# Editing a minibinder against acireductone dioxygenase

The target is acireductone dioxygenase from Bacteroidota.

Target sequence: MKLFKFNHKILLLSAFIVITIASCNNKNQEKMNQENTTALFPKGDQLPKEWFTGNAFLSPLVSKDKNNEFSAGAVTFEIGARTNWHTHPKGQVLIVTEGSGFYQEKEKQAQIIKKGDVINIPENVEHWHGASAKTSMTHIAITNFKEDVQVTWLKPVTDDEFNEANKEK

Starting binder: QEEFSMYSIEDLERRAKDNPTARALFERYQRRAQSGEMTEEDREILMMLKFMLFFGPSAFAALLRRRRR

The predicted pose of the binder on its target:
């Protein structure tokens, strides 16, 4: 685990400002403005490779405290990135805010998840989630704690397992 | 740039005091931050504290053990 993020100034600037002063000059040529979607939260720090394949990032929103028996964070998966297989002793809720990807429980077929979907993951169900082979994905994760444990990380999702999920279904 | 966007240093200090592992990390940060500028090691310590608070101490301890071996 390394702190390679040296862009907290840049992150703060990008998180607050969607100013397009140049656009007021040539406002009639907005054909390429589909990239005008603004992320709800900064991308945050890169998550550990021990728990994630590919590039995934966490922007924490709420950490457990005396008023909140859960953690909530925005997790961004770049194309091909995904969690290891894992379980949550008191469940997890995912709210997909951007892009599309997959959610899969052990021994079941993968499900496509996309912007606007809410996934309510039961306690102790082994699963993974992440982006697809073609599209990045961001979701909010709300994960309850059982005492001081919210997750148990298992083995990586292999390329074969990931490719199987990505087959047209 | 002084803090991560979602946590102030004061928030991290407050949250750290009730957990021995988090407190040790924050105290290490304090000793290293005497210069007045954030170094890469200081950012790593804050990131580690953030992950410990978010994922819980058990998962974080397991991560640290794997990295030692």

All structures and binding effects described here are computed predictions rather than measurements.

## 1. Arg15 and Phe54

Is a binder with glutamate in place of Arg15 and isoleucine in place of Phe54 stronger, weaker or unchanged? Weaker, by prediction. Glu15 loses arginine's salt bridge to target Asp65 and its hydrogen bond to the Ser63 backbone. Ile54 keeps its backbone hydrogen bonds but lacks the ring's packing against target Ser71, Ala72 and Gly73. The starting design remains the running best.

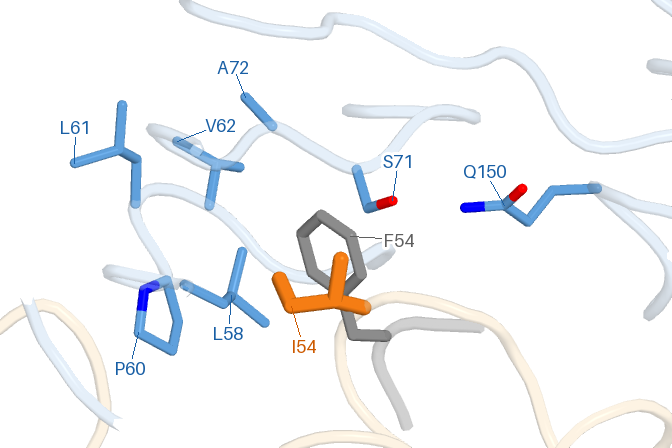
Isoleucine (orange) in place of Phe54 (gray), with target residues including Leu58, Pro60 and Ser71 in blue. The close-ups each come from a single predicted structure, whose polar contacts are dashed; the discussion ignores those that don't recur across predictions.

## 2. Arg43 and Phe55

Consider glutamate in place of Arg43 and tyrosine in place of Phe55. Do they raise, lower or preserve predicted binding? They lower it. Position 43 has no lasting target contact either way. Tyr55 still meets target Leu47, Trp51 and Leu58 but loses Trp153; its hydroxyl may suit this largely nonpolar patch poorly.

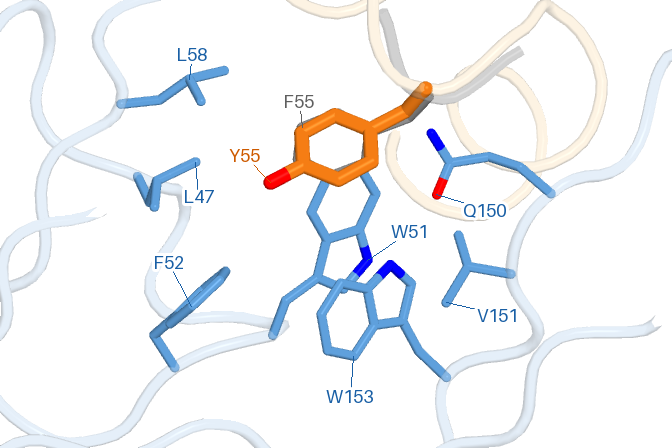
Tyrosine in place of Phe55, with target Leu47, Trp51 and Trp153.

## 3. Phe51 and Arg67

Can isoleucine in place of Phe51 and glutamine in place of Arg67 be regarded as beneficial? No, they are predicted to be detrimental. The smaller Ile51 gives up target Asp45, Leu47 and Leu58, keeping Pro48 and gaining Trp51. Neutral Gln67 loses the salt bridge to target Glu50, and the binder shifts.

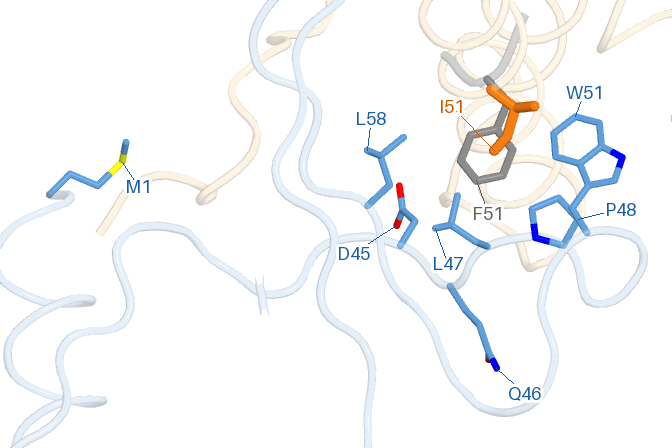
Isoleucine in place of Phe51, with target Asp45, Leu47 and Pro48.

## 4. Ser5 and Tyr7

Is the variant with glycine in place of Ser5 and arginine in place of Tyr7 an upgrade or a downgrade? Neither; it is a predicted sideways move. Tyrosine's contacts with target Pro60 and Ser63 disappear, and both new residues only graze Leu61. A new hydrogen bond from binder Arg15 to the target's Lys64 backbone may compensate. Neither edit is kept.

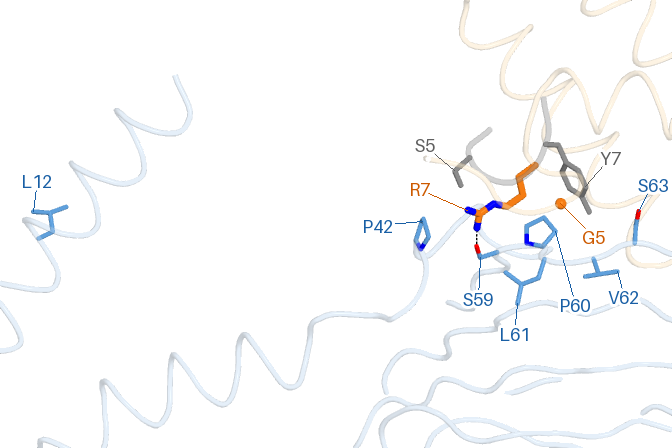
Arginine in place of Tyr7 and glycine in place of Ser5, with target Pro60, Leu61 and Ser63.

## 5. Lys50 and Ser58

Do arginine in place of Lys50 and valine in place of Ser58 make the binder stronger, weaker or no different? Stronger, as computed. Arg50 preserves the salt bridge to target Asp45. Val58 packs against target Asp148 and Val149, which serine only brushed, and binder Tyr7 gains a hydrogen bond to the target's Ser63 backbone. Valine's nonpolar bulk plausibly helps, though neither edit is tested alone. This variant becomes the running best.

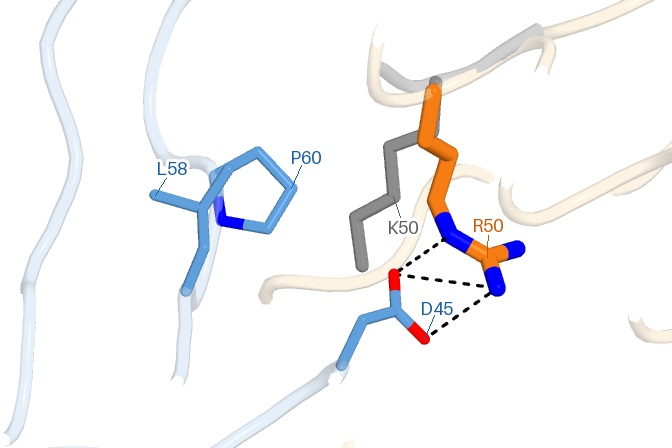
Arginine in place of Lys50, with target Asp45, Leu58 and Pro60.

## 6. Met47 and Phe55

Consider asparagine in place of Met47 and methionine in place of Phe55. Does modelled binding rise, fall or hold? It falls. The binder docks differently, and position 47 leaves target Asp45. Met55 makes a backbone hydrogen bond to target Trp153 but packs only against Trp51, suggesting that a flexible chain replaces the ring poorly.

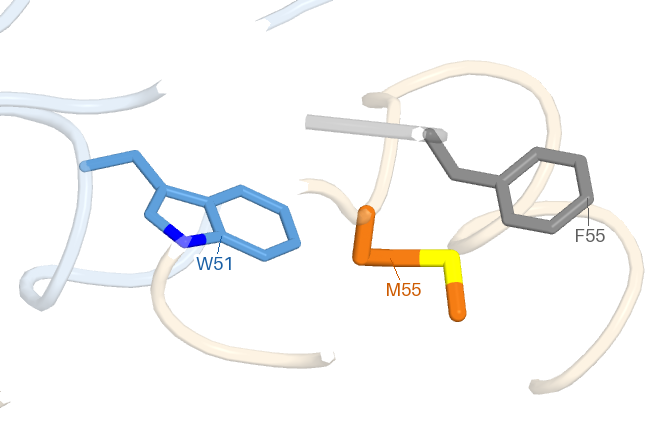
Methionine in place of Phe55, with target Trp51 and the old binder overlaid on the new pose.

## 7. Phe54 and Arg66

Are glutamine in place of Phe54 and glutamate in place of Arg66 beneficial? No, they are predicted to be highly detrimental. The binder shifts, and polar Gln54 loses the packing and backbone hydrogen bonds of Phe54, merely skimming target Phe145. Glu66 loses contact with target Glu50, possibly through charge repulsion.

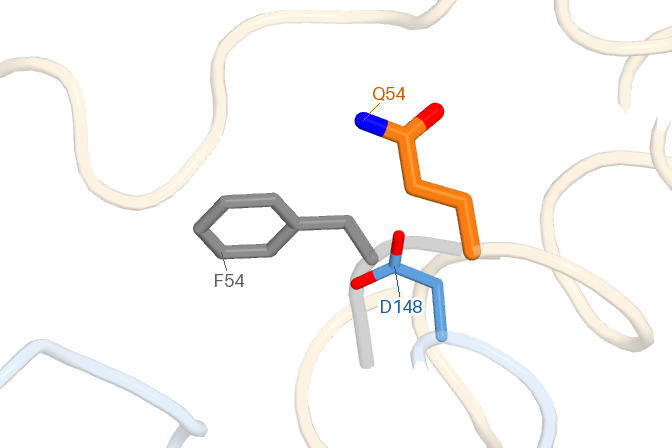
Glutamine in place of Phe54, with target Asp148 and the old binder overlaid on the new pose.

## 8. Glu2 and Met47

Do methionine in place of Glu2 and lysine in place of Met47 amount to an upgrade or a downgrade? Neither; expected binding is about the same. Position 2 loses only a faint touch on target Pro42. Lys47 rests against target Asp45 as methionine did, forming no salt bridge despite its charge. The running best stands.

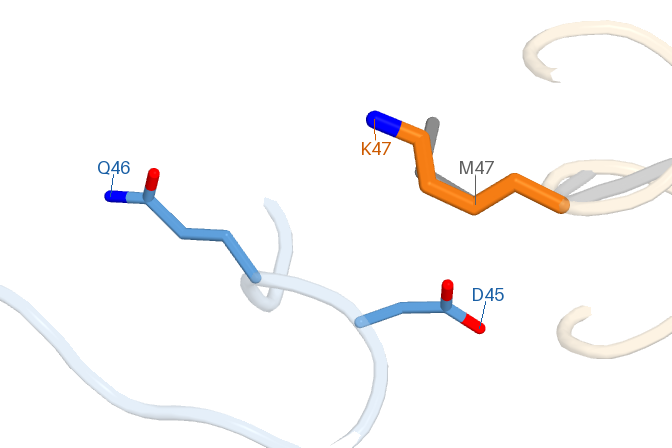
Lysine in place of Met47, with target Asp45 and Gln46.

## 9. Leu53 and Phe55

Where do arginine in place of Leu53 and glycine in place of Phe55 belong: stronger, weaker or no change? Much weaker, by prediction. The binder cannot be placed reliably, so its new contacts are unknown. Glycine removes the ring that met target Leu47, Trp51, Leu58 and Trp153, and may also loosen the binder's third helix.

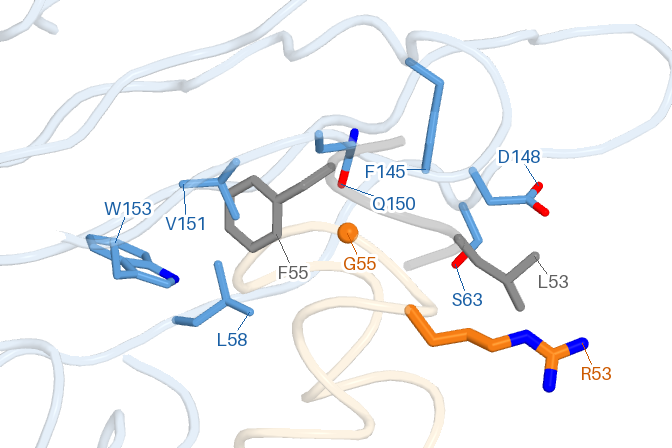
Glycine in place of Phe55 and arginine in place of Leu53, with target Leu58, Ser63 and Trp153.

## 10. Phe54 and Ala59

Consider alanine in place of Phe54 and serine in place of Ala59. Do they raise, lower or preserve computed binding? They lower it sharply, and no dependable arrangement emerges. Alanine is probably too small to cover target Leu58, Pro60 and Ser71 through Gly73, while serine adds polarity where Ala59 met target Trp51.

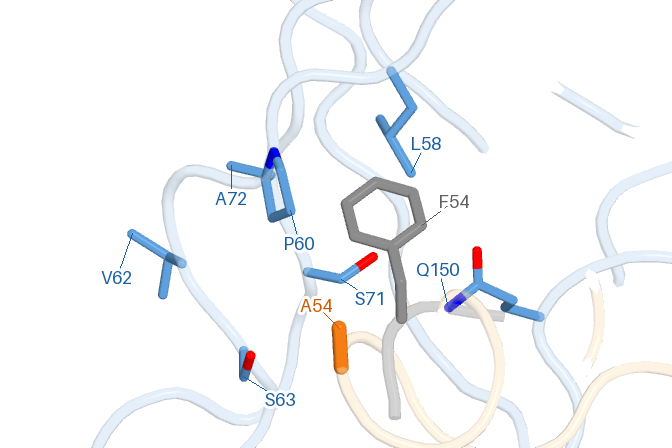
Alanine in place of Phe54, with target Leu58, Pro60 and Ala72.

## 11. Ser5 and Arg66

Can isoleucine in place of Ser5 and methionine in place of Arg66 be called beneficial? No, they are predicted to be inconsequential. Position 5 loses only glancing contacts with target Pro60 and Leu61. Met66 still lies against target Glu50, so arginine's hydrogen bond to that residue's backbone seems dispensable. Neither edit is kept.

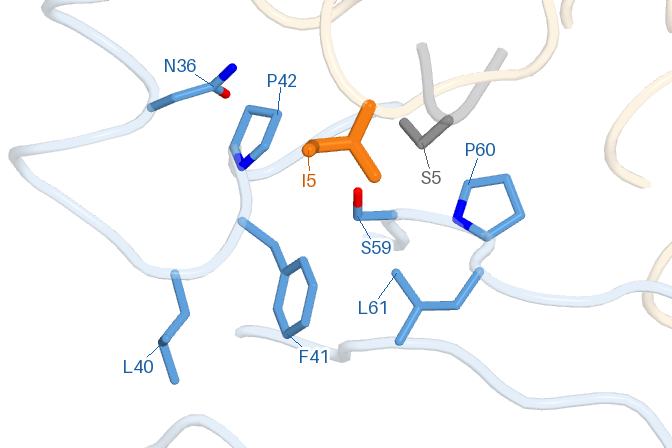
Isoleucine in place of Ser5, with target Pro42, Pro60 and Leu61.

## 12. Phe4 and Met6

Is the variant with methionine in place of Phe4 and glycine in place of Met6 an upgrade or a downgrade? A predicted upgrade. Position 4 makes no stable contact either way. Position 6 gives up packing against target Pro60, but the backbones of binder Gly6 and Ser5 now hydrogen-bond to target Ser63, and binder Arg15 bonds to the target's Lys64 backbone.

Glycine's flexibility may let the loop settle against the target, although the edits are not separated. The gains apparently outweigh the lost contacts of binder Tyr7, Phe54 and Phe55 with the target's Ser63 backbone, Pro60 and Leu58, respectively. This variant becomes the running best.

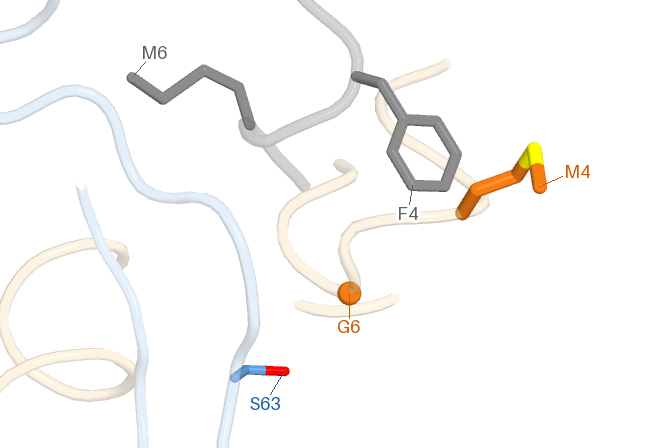
Glycine in place of Met6 and methionine in place of Phe4, with target Ser63 and the old binder overlaid on the new pose.

## 13. Phe54 and Phe55

With isoleucine in place of Phe54 and tyrosine in place of Phe55, is the binder stronger, weaker or unchanged? Much weaker, as modelled. Ile54 trades target Ala72 and Gly73 for Pro60, while Tyr55 trades target Trp51 for Gln150. The binder shifts, and its loop at positions 5 to 7 loses hydrogen bonds to target Val62 and Ser63.

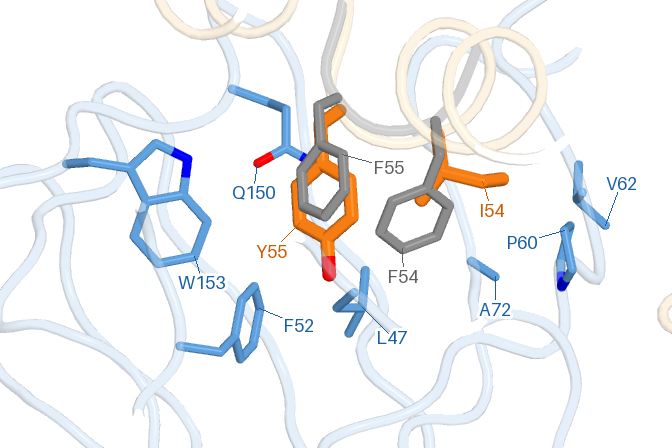
Isoleucine in place of Phe54 and tyrosine in place of Phe55, with target Leu47, Pro60, Ala72 and Trp153.

## 14. Arg15 and Phe55

Consider glutamate in place of Arg15 and tyrosine in place of Phe55. Does predicted binding rise, fall or hold? It falls steeply. Glutamate cannot donate arginine's hydrogen bond to the target's Lys64 backbone, and Tyr55 loses target Trp51. The binder moves, and its Ser5 and Tyr7 lose their hydrogen bonds to target Ser63 and Val62.

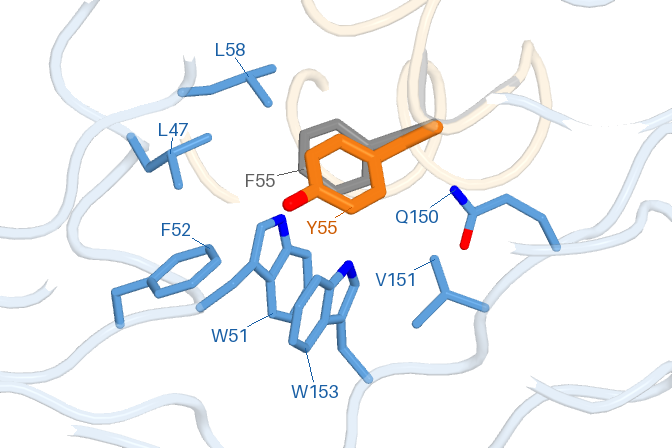
Tyrosine in place of Phe55, with target Leu47, Trp51 and Trp153.

## 15. Leu53 and Phe54

Do arginine in place of Leu53 and isoleucine in place of Phe54 benefit target engagement? No, they are computed to be highly detrimental. Arg53 adds a hydrogen bond to target Ser63, but binder Ser5 and Gly6 lose theirs. Ile54 again misses target Ala72 and Gly73, suggesting that a branched side chain lacks the ring's reach.

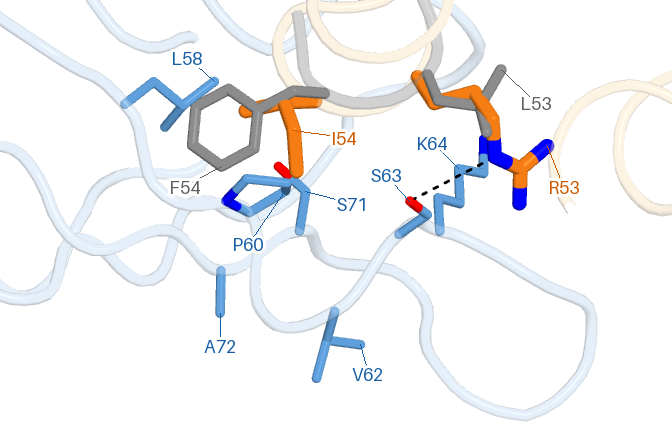
Isoleucine in place of Phe54 and arginine in place of Leu53, with target Ser63, Ser71 and Ala72.

## 16. Leu53 and Phe55

Are arginine in place of Leu53 and tyrosine in place of Phe55 an upgrade or a downgrade? A predicted downgrade. Arg53 stays against target Ser63 and bonds to the Lys64 backbone, while Tyr55 keeps the ring's partners and adds target Leu58. These contacts do not explain the decline; the binder loop's lost hydrogen bonds to target Val62 and Ser63 might.

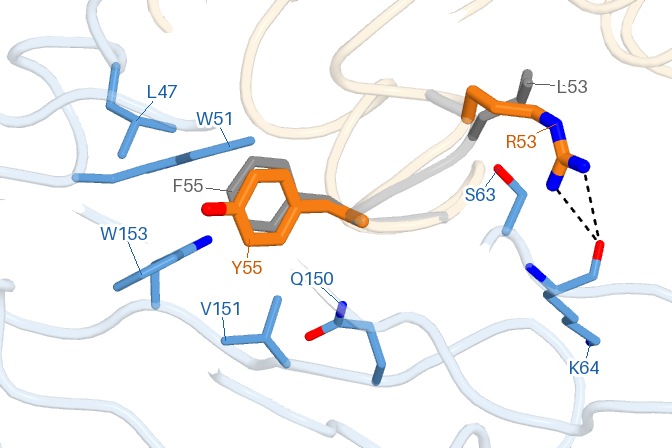
Tyrosine in place of Phe55 and arginine in place of Leu53, with target Trp51, Ser63 and Lys64.

## 17. Met47 and Leu53

Do valine in place of Met47 and arginine in place of Leu53 leave the binder stronger, weaker or unchanged? Weaker, by prediction. Val47 maintains contact with target Asp45, but Arg53 only brushes target Ser63, where leucine sat snugly. Binder Ser5 and Gly6 again lose their bonds to that serine, and Tyr7 leaves target Pro60.

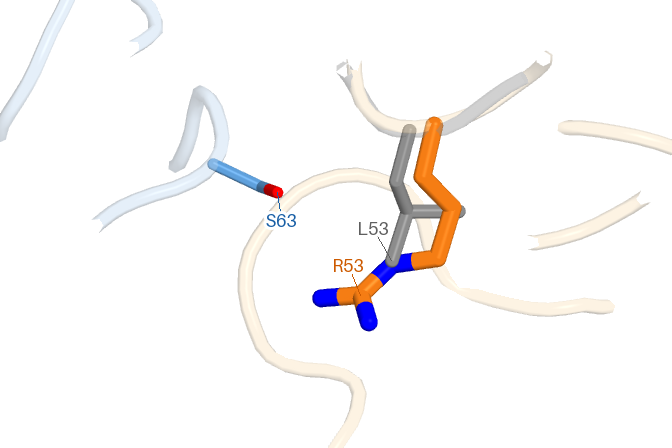
Arginine in place of Leu53, with target Ser63.

## 18. Arg15 and Leu53

Consider glutamate in place of Arg15 and arginine in place of Leu53. Do they raise, lower or preserve expected binding? They lower it. Glu15 loses the bond to target Lys64. Arg53 still meets target Ser63, but the binder shifts and the same loop contacts vanish. A long, charged side chain here may disturb the loop, though it is never tested alone.

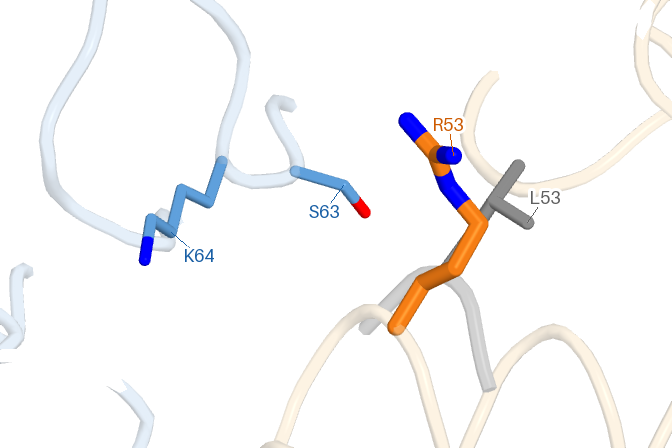
Arginine in place of Leu53, with target Ser63 and Lys64 and the old binder overlaid on the new pose.

## What the target wants

The overall best is variant 12, predicted to bind far better than the start, with a confidently modelled interface. It carries methionine in place of Phe4, glycine in place of Met6, arginine in place of Lys50 and valine in place of Ser58.

Final binder: QEEMSGYSIEDLERRAKDNPTARALFERYQRRAQSGEMTEEDREILMMLRFMLFFGPVAFAALLRRRRR

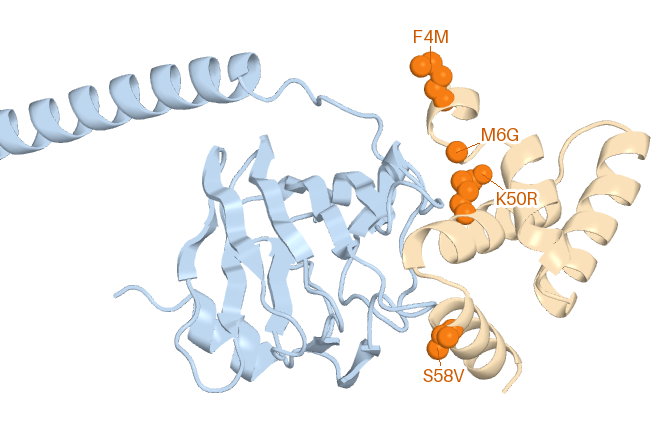
The final complex, with the target pale blue, the binder pale orange and side chains that differ from the start as orange spheres.

The predictions favor phenylalanines at binder positions 51, 54 and 55, covering target Leu47, Trp51, Leu58, Ala72 and Trp153. Around this core, they favor positive charges at binder positions 50 and 67, facing target Asp45 and Glu50, and small nonpolar side chains at binder positions 58 and 59. Along target Val62 to Lys64, they favor a hydrogen-bonding binder loop containing Gly6, accompanied by Arg15 and Leu53.

Binder positions 2, 5, 47 and 66 appear to tolerate some substitutions. The predictions argue against shrinking the core rings or making them more polar, even with tyrosine at 55, and against glutamate at 15 or arginine at 53. Because every variant pairs two edits, these preferences for single positions remain inferences.